Student: What is the target, and where is the site?

Tutor: It is the TRAM domain of RimO, the ribosomal protein uS12 methylthiotransferase of Colwellia psychrerythraea. The site spans several strands and neighbouring loops. Every structure and binding outcome here is computed, not measured.

Student: The target sequence is: QVRIGQEYLILVDEVNGLGIVGRSYMDAPEVDGKVYLSDDYDAKPGDQIWVQIIHADEHDVWGVRVE

The starting antibody Fv is: VH: QVQLVQSGAEVKKPGASVKVSCKAFGYTLRSPRIHWVRQAPGQGLEWVGWINIDRGTTRYAQKFQGRVTMTRDTSISTAYMELSRLRSDDTAVYYCARRHSTGGRISQSWGQGTMVTVSS VL: DIQMTQSPSSVSASVGDRVTIACQASQYIILNVNWYQQRPGKAPQLLIYAAYILASGVPSRFSGSGSGTDFTLTINSLQPEDFATYYCQQSDRTPATFGGGTKLEIK

Folding the sequences together gives this model.
Amino acid sequence: QVRIGQEYLILVDEVNGLGIVGRSYMDAPEVDGKVYLSDDYDAKPGDQIWVQIIHADEHDVWGVRVE
Amino acid sequence: QVQLVQSGAEVKKPGASVKVSCKAFGYTLRSPRIHWVRQAPGQGLEWVGWINIDRGTTRYAQKFQGRVTMTRDTSISTAYMELSRLRSDDTAVYYCARRHSTGGRISQSWGQGTMVTVSS
Amino acid sequence: DIQMTQSPSSVSASVGDRVTIACQASQYIILNVNWYQQRPGKAPQLLIYAAYILASGVPSRFSGSGSGTDFTLTINSLQPEDFATYYCQQSDRTPATFGGGTKLEIK
């Protein structure tokens, strides 16, 4: 189960005007859905970024970029 | 710990430019963004923008677009904010700030502030 | 832009009191709300991020709550060092707008 406050390495899948959509890097099986960040972005698809989880539901999680 | 040290106070005339520096000590690889926030005397906080010091990418609040330029010199771990065509309502303390993680909690370091006074 | 409406603009309280400060966003925000403390003559300091998570080193008498448009900072058992100005900020969308501030003064 995803723990709020935990940090994960997230692979960025897409970046759009609403934010970043990514997924856990493969060594974090408890994060098995999409990870959303709503911060303003200079990330690109394929980047790996450190994200602290701030909210989760049954399917997806939201995070804040540590940096 | 991350520490941010800013350049000293400036007095400028309307129409001039000012360039404020923000030198980072204890730089971390996870947190390359420097935010700039200003505060006019007796007023609240206003976000100016950020620069990613690794990539050089920037974002500015719309009201400063065209007058603000943020740059960096990675060889000395320093970010800069330059504001041009100054007017009296640009008089404010300008802060730089940077986020970082300590023990699974986020903290934020702030520079000491740089007073910019614009007067004729 | 998302506007952050902060209330009250000032409050007088005594050491030991409990104080609640509200912040309302003009648009829906999941949790990207931060709270800052600014003592006179000093730079702001981060107290709370993600609406309810205490920043590193912040005393447990501070707490945050809320989601959507309504967010609250609570200070339990005020201490002398807590008399300061407090700001909310959304960091969900650029520009990362601040509330107007709440000045907490000694009664």

Tutor: Numbering runs sequentially along each chain, not by an antibody scheme. Binder residues carry VH or VL; all others are the target's. Each round is compared with the reference, the best design so far.

Student: Weaker or stronger: the binder with VH Arg105Leu?

Tutor: Weaker, by prediction. This CDR-H3 arginine only grazes Gln52, and the leucine variant has no reliable pose, so contacts don't explain the loss.

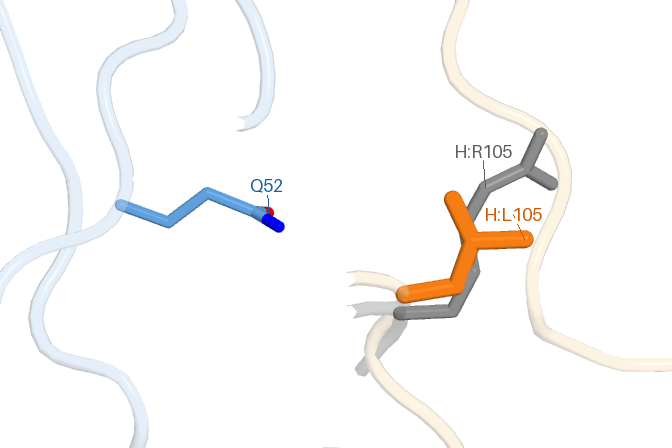
VH Arg105Leu near target Gln52, with the old side chain gray, the new one orange and target residues blue. In every panel, a dashed line is a polar contact in that particular model; only those that persist from model to model count as bonds in the text.

Student: How would VH Arg30Tyr change the interaction?

Tutor: It is predicted to weaken it. The CDR-H1 arginine forms a salt bridge with Glu7 and rests against target Trp50. The variant can't be placed confidently, but losing that charge pair is a plausible cause.

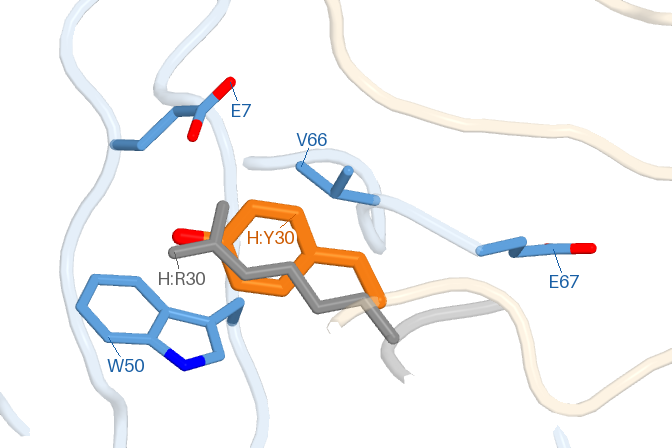
VH Arg30Tyr with target Glu7, Trp50, Val66 and Glu67.

Student: Does VH Ile106Asp lose or gain affinity?

Tutor: It loses a great deal of predicted affinity. The CDR-H3 isoleucine lightly touches Gln52 and Val64; with aspartate, no dependable pose emerges. Burying a charge beside valine is probably costly.

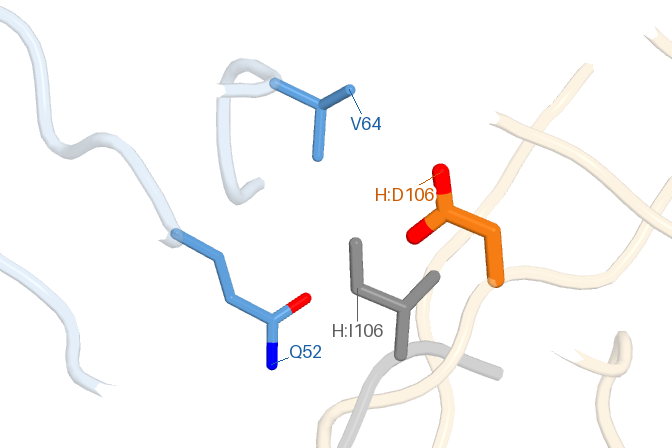
VH Ile106Asp with target Gln52 and Val64.

Student: With VH Arg33Gly + VL Asp92Glu, would the complex be more or less stable?

Tutor: About equally stable in the model, so the reference stays. Glycine removes a CDR-H1 positive charge near Arg65 and makes no lasting contact. In CDR-L3, glutamate trades a hydrogen bond to Ser38 for glancing contact with Leu18 and Tyr41. The pose shifts: VH Arg30 pairs with Glu67 instead of Glu7, and VH Arg55 gains a salt bridge to Asp42. Gains and losses may cancel.

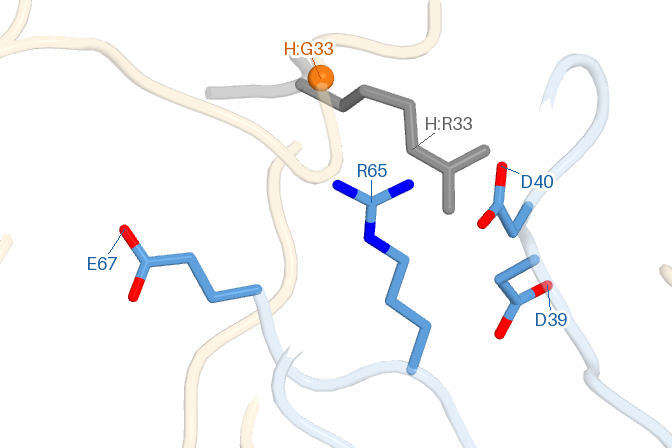
VH Arg33Gly with target Asp39, Asp40, Arg65 and Glu67.

Student: Would skipping VL Tyr49Phe mean missing a better binder?

Tutor: No, predicted binding declines sharply. This framework tyrosine lies against Gln52 and hydrogen-bonds to it. Phenylalanine lacks only the hydroxyl, yet leaves the pose uncertain, suggesting that bond matters.

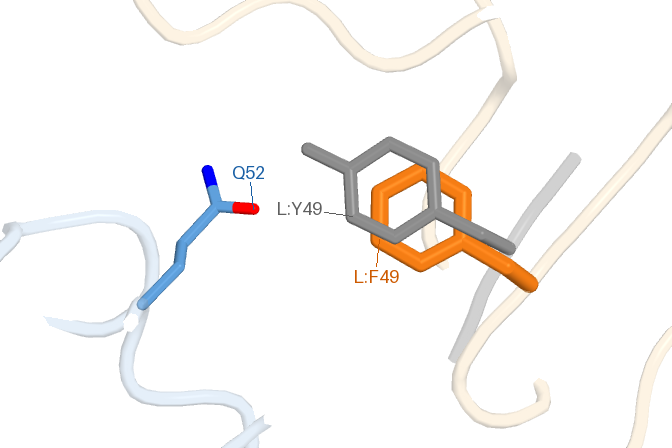
VL Tyr49Phe with target Gln52.

Student: Is VH Ser101Tyr + VL Asn32Tyr bad news for binding?

Tutor: No, the prediction is good news, and the pair enters the reference. VH Tyr101 in CDR-H3 keeps serine's hydrogen bond to Glu7 and adds packing against Glu7 and Val66. VL Tyr32 in CDR-L1 exchanges a hydrogen bond to Ser38 for bonds to the backbone of Tyr36 and Gly63, while covering Ser38, Ile54 and Val64.

Elsewhere, VH Arg33 gains a salt bridge to Asp40 and VH Ile106 meets Val66, though VH Arg30 leaves Glu7 and target Trp50. The rings probably fill space that small polar residues left open, but neither edit can be credited alone.

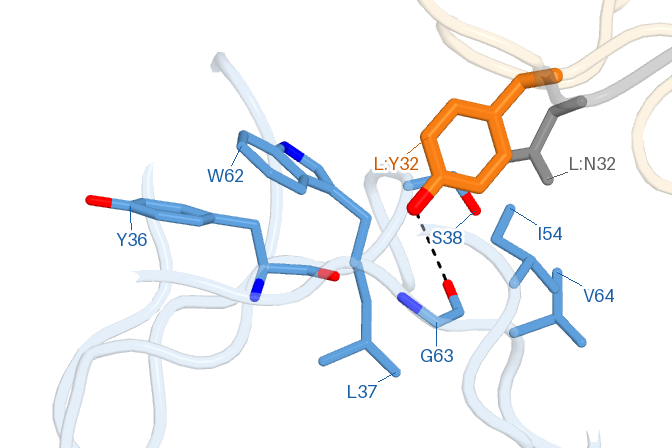
VL Asn32Tyr with target Tyr36, Ser38, Ile54, Gly63 and Val64.

Student: Weaker or stronger with VH Asn52His + VL Asp92Thr?

Tutor: Weaker, as modelled. In CDR-H2, histidine still touches Asp42 but loses asparagine's hydrogen bond to it. VL Thr92 preserves aspartate's backbone bond with Asp39. The lost bond may outweigh contacts gained elsewhere, although either edit could be responsible.

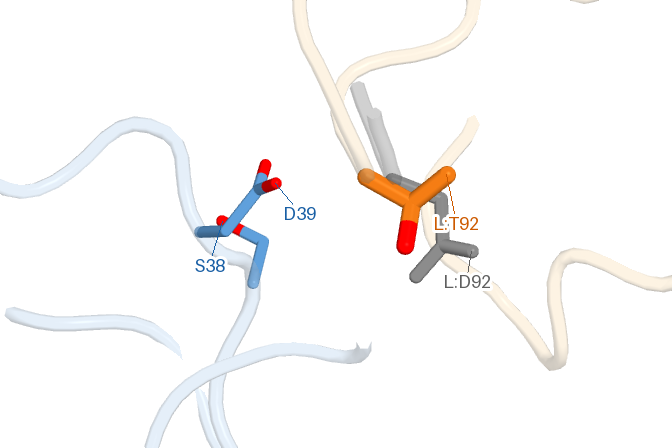
VL Asp92Thr with target Ser38 and Asp39.

Student: What would VH Pro32Arg + VL Ile30Phe do to the interaction?

Tutor: The pair is expected to strengthen it, and both are carried forward. In CDR-L1, isoleucine contacts only Trp62, whereas phenylalanine also reaches His55. In CDR-H1, proline has no stable contact, and arginine lands near Arg65, hardly an attraction. Aromatic packing seems the likelier explanation, though it isn't isolated.

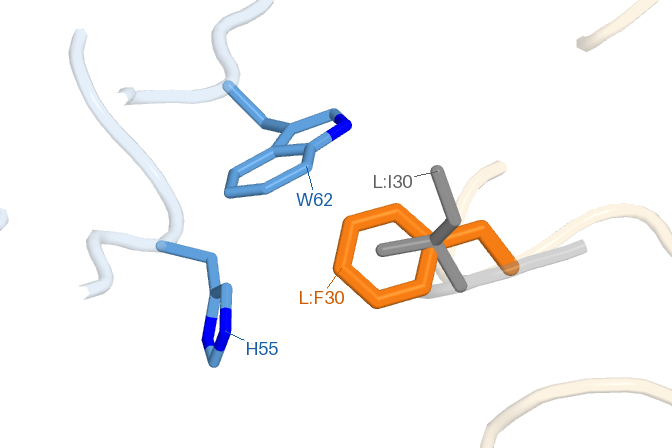
VL Ile30Phe with target His55 and Trp62.

Student: Does VL Phe30Trp + VL Arg93His gain or lose affinity against that reference?

Tutor: It loses heavily in the prediction. Tryptophan still lies against His55 and Trp62, and the CDR-L3 histidine brushes Asp39 as arginine does. These contacts leave the drop unexplained.

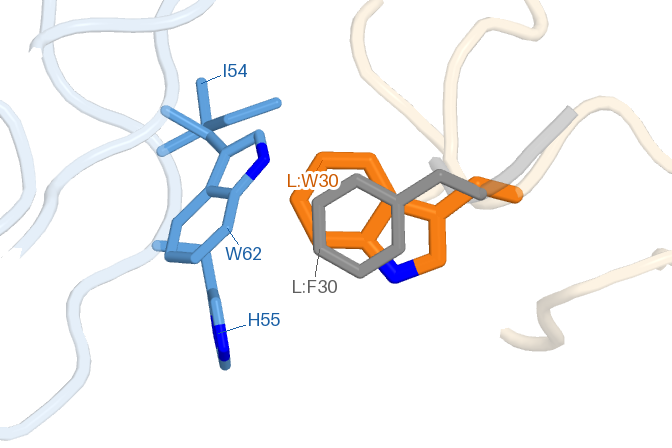
VL Phe30Trp with target Ile54, His55 and Trp62.

Student: Would VL Phe30Leu + VL Tyr49Thr make the complex more or less stable?

Tutor: Far less stable, as computed, with no trustworthy pose. Two rings go: one against His55 and Trp62, the other against Val64 with its hydroxyl bonded to Gln52. Threonine is probably too short to substitute, but the effects can't be separated.

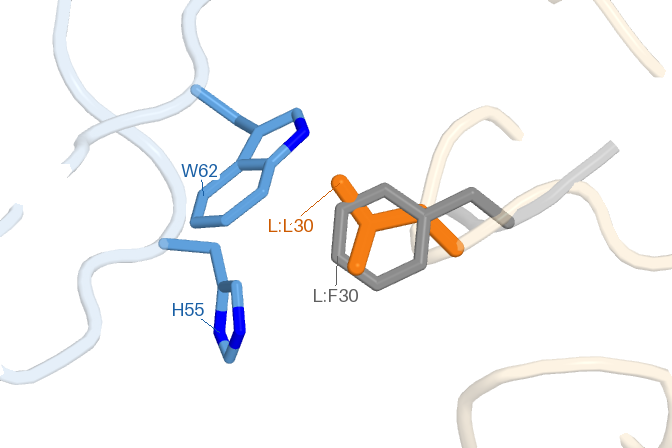
VL Phe30Leu with target His55 and Trp62.

Student: If I drop VH Arg59Trp + VL Tyr32Phe, do I miss a better binder?

Tutor: No, predicted binding is about the same, and the reference stands. In CDR-H2, tryptophan settles against Tyr41, which arginine only skims. VL Phe32 loses the bond to Gly63's backbone but still covers Ser38, Ile54 and Val64. The ring may matter more than the hydroxyl here, unless tryptophan compensates.

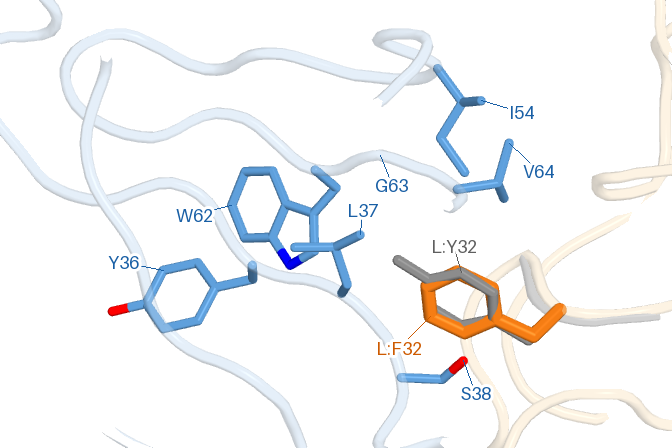
VL Tyr32Phe with target Ser38, Ile54, Gly63 and Val64.

Student: Is VL Ser91Thr bad news?

Tutor: Neither good nor bad, by prediction, so serine stays. This CDR-L3 position goes from a backbone hydrogen bond with Ser38 to a faint touch, while VH Arg32 no longer sits near Arg65. Relieved repulsion might offset the lost bond.

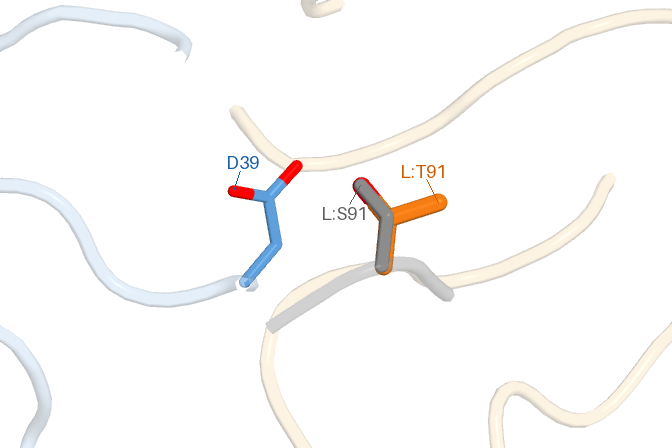
VL Ser91Thr with target Asp39.

Student: Stronger or weaker with VL Leu31Phe + VL Tyr49Asn?

Tutor: Much weaker in the model. The CDR-L1 leucine rests on Ile54, and the tyrosine engages Gln52 and Val64; the variant has no convincing pose. This fits the other losses on replacing VL Tyr49, though phenylalanine could also crowd Ile54.

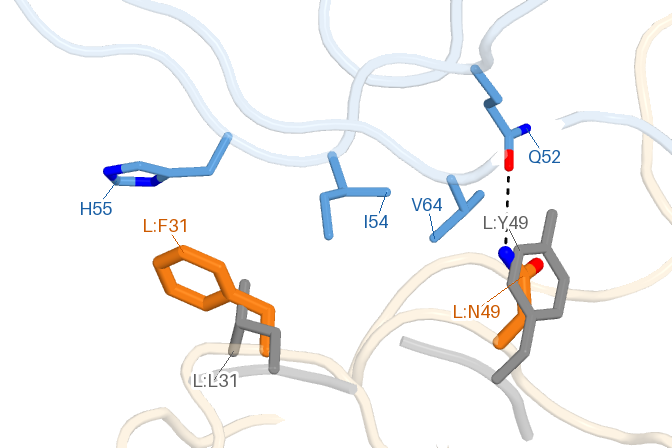
VL Leu31Phe + VL Tyr49Asn with target Gln52, Ile54, His55 and Val64.

Student: How would VH Thr57Asn affect the interaction?

Tutor: It is predicted to strengthen it, and joins the reference. The CDR-H2 threonine by now scarcely reaches Asp42, whereas asparagine hydrogen-bonds to it, probably because its amide extends farther. VH Arg33 also gains a salt bridge to Asp42 and packing against Asp40, and VL Thr94 meets Tyr41, though VL Asp92 loses its backbone bond with Asp39.

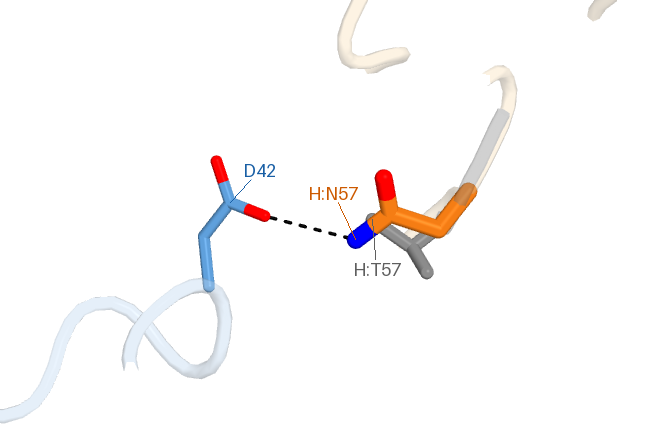
VH Thr57Asn with target Asp42.

Student: Does VL Asp92Ser lose or gain affinity?

Tutor: It loses predicted affinity. Aspartate grazes Ser38 and Asp39, serine only Ser38, which explains little. The cost may be indirect, since VH Arg33 loses packing against Asp40, and VH Asn52 against Asp42.

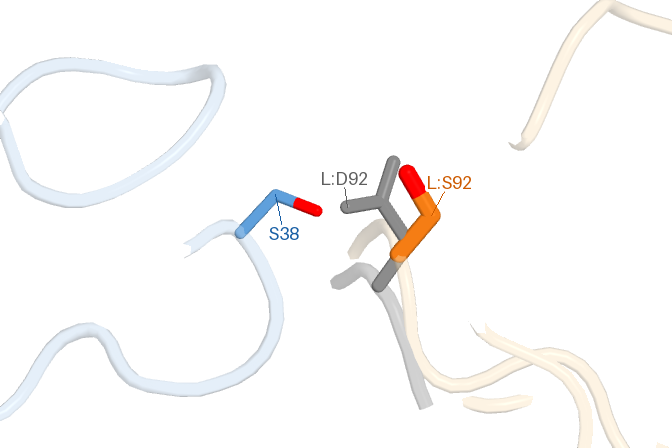
VL Asp92Ser with target Ser38.

Student: Which design is best overall?

Tutor: The one carrying VH Pro32Arg + VH Thr57Asn + VH Ser101Tyr + VL Ile30Phe + VL Asn32Tyr. It is predicted to bind far better than the start, with moderate confidence in the interface.

Its sequence is: VH: QVQLVQSGAEVKKPGASVKVSCKAFGYTLRSRRIHWVRQAPGQGLEWVGWINIDRGNTRYAQKFQGRVTMTRDTSISTAYMELSRLRSDDTAVYYCARRHYTGGRISQSWGQGTMVTVSS VL: DIQMTQSPSSVSASVGDRVTIACQASQYIFLYVNWYQQRPGKAPQLLIYAAYILASGVPSRFSGSGSGTDFTLTINSLQPEDFATYYCQQSDRTPATFGGGTKLEIK

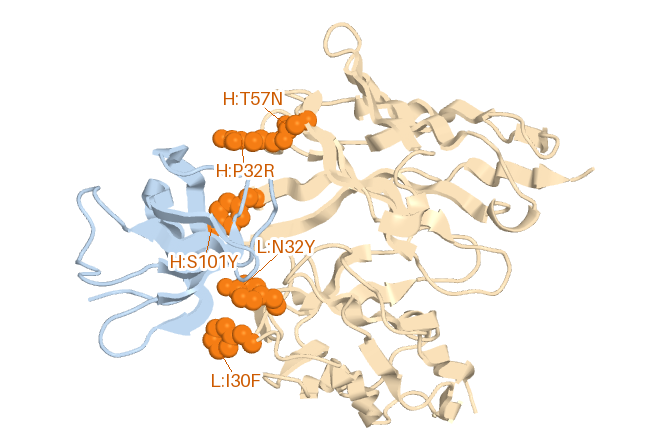
The whole final complex, with the target pale blue, the binder pale orange and side chains that differ from the start as orange spheres.

Student: What does this target want from a binder?

Tutor: The predictions favor aromatic and hydrophobic cover on and beside its strands: VL Phe30 on His55 and Trp62, a ring at VL 32 on Ile54, VH Tyr101 on Glu7 and Val66, and VH Ile106 on Val64 and Val66. VL 49 appears to need tyrosine, bonded to Gln52. At the acidic loop, they favor hydrogen-bond donors and positive charge: VH Asn52 and VH Asn57 at Asp42, with VH Arg33 bridging Asp40 and Asp42.

They argue against replacing VL Tyr49, or placing aspartate at VH 106, leucine at VH 105, tyrosine at VH 30 or serine at VL 92. Tryptophan or leucine at VL 30 and histidine at VH 52 also look risky, though each appears only alongside another edit.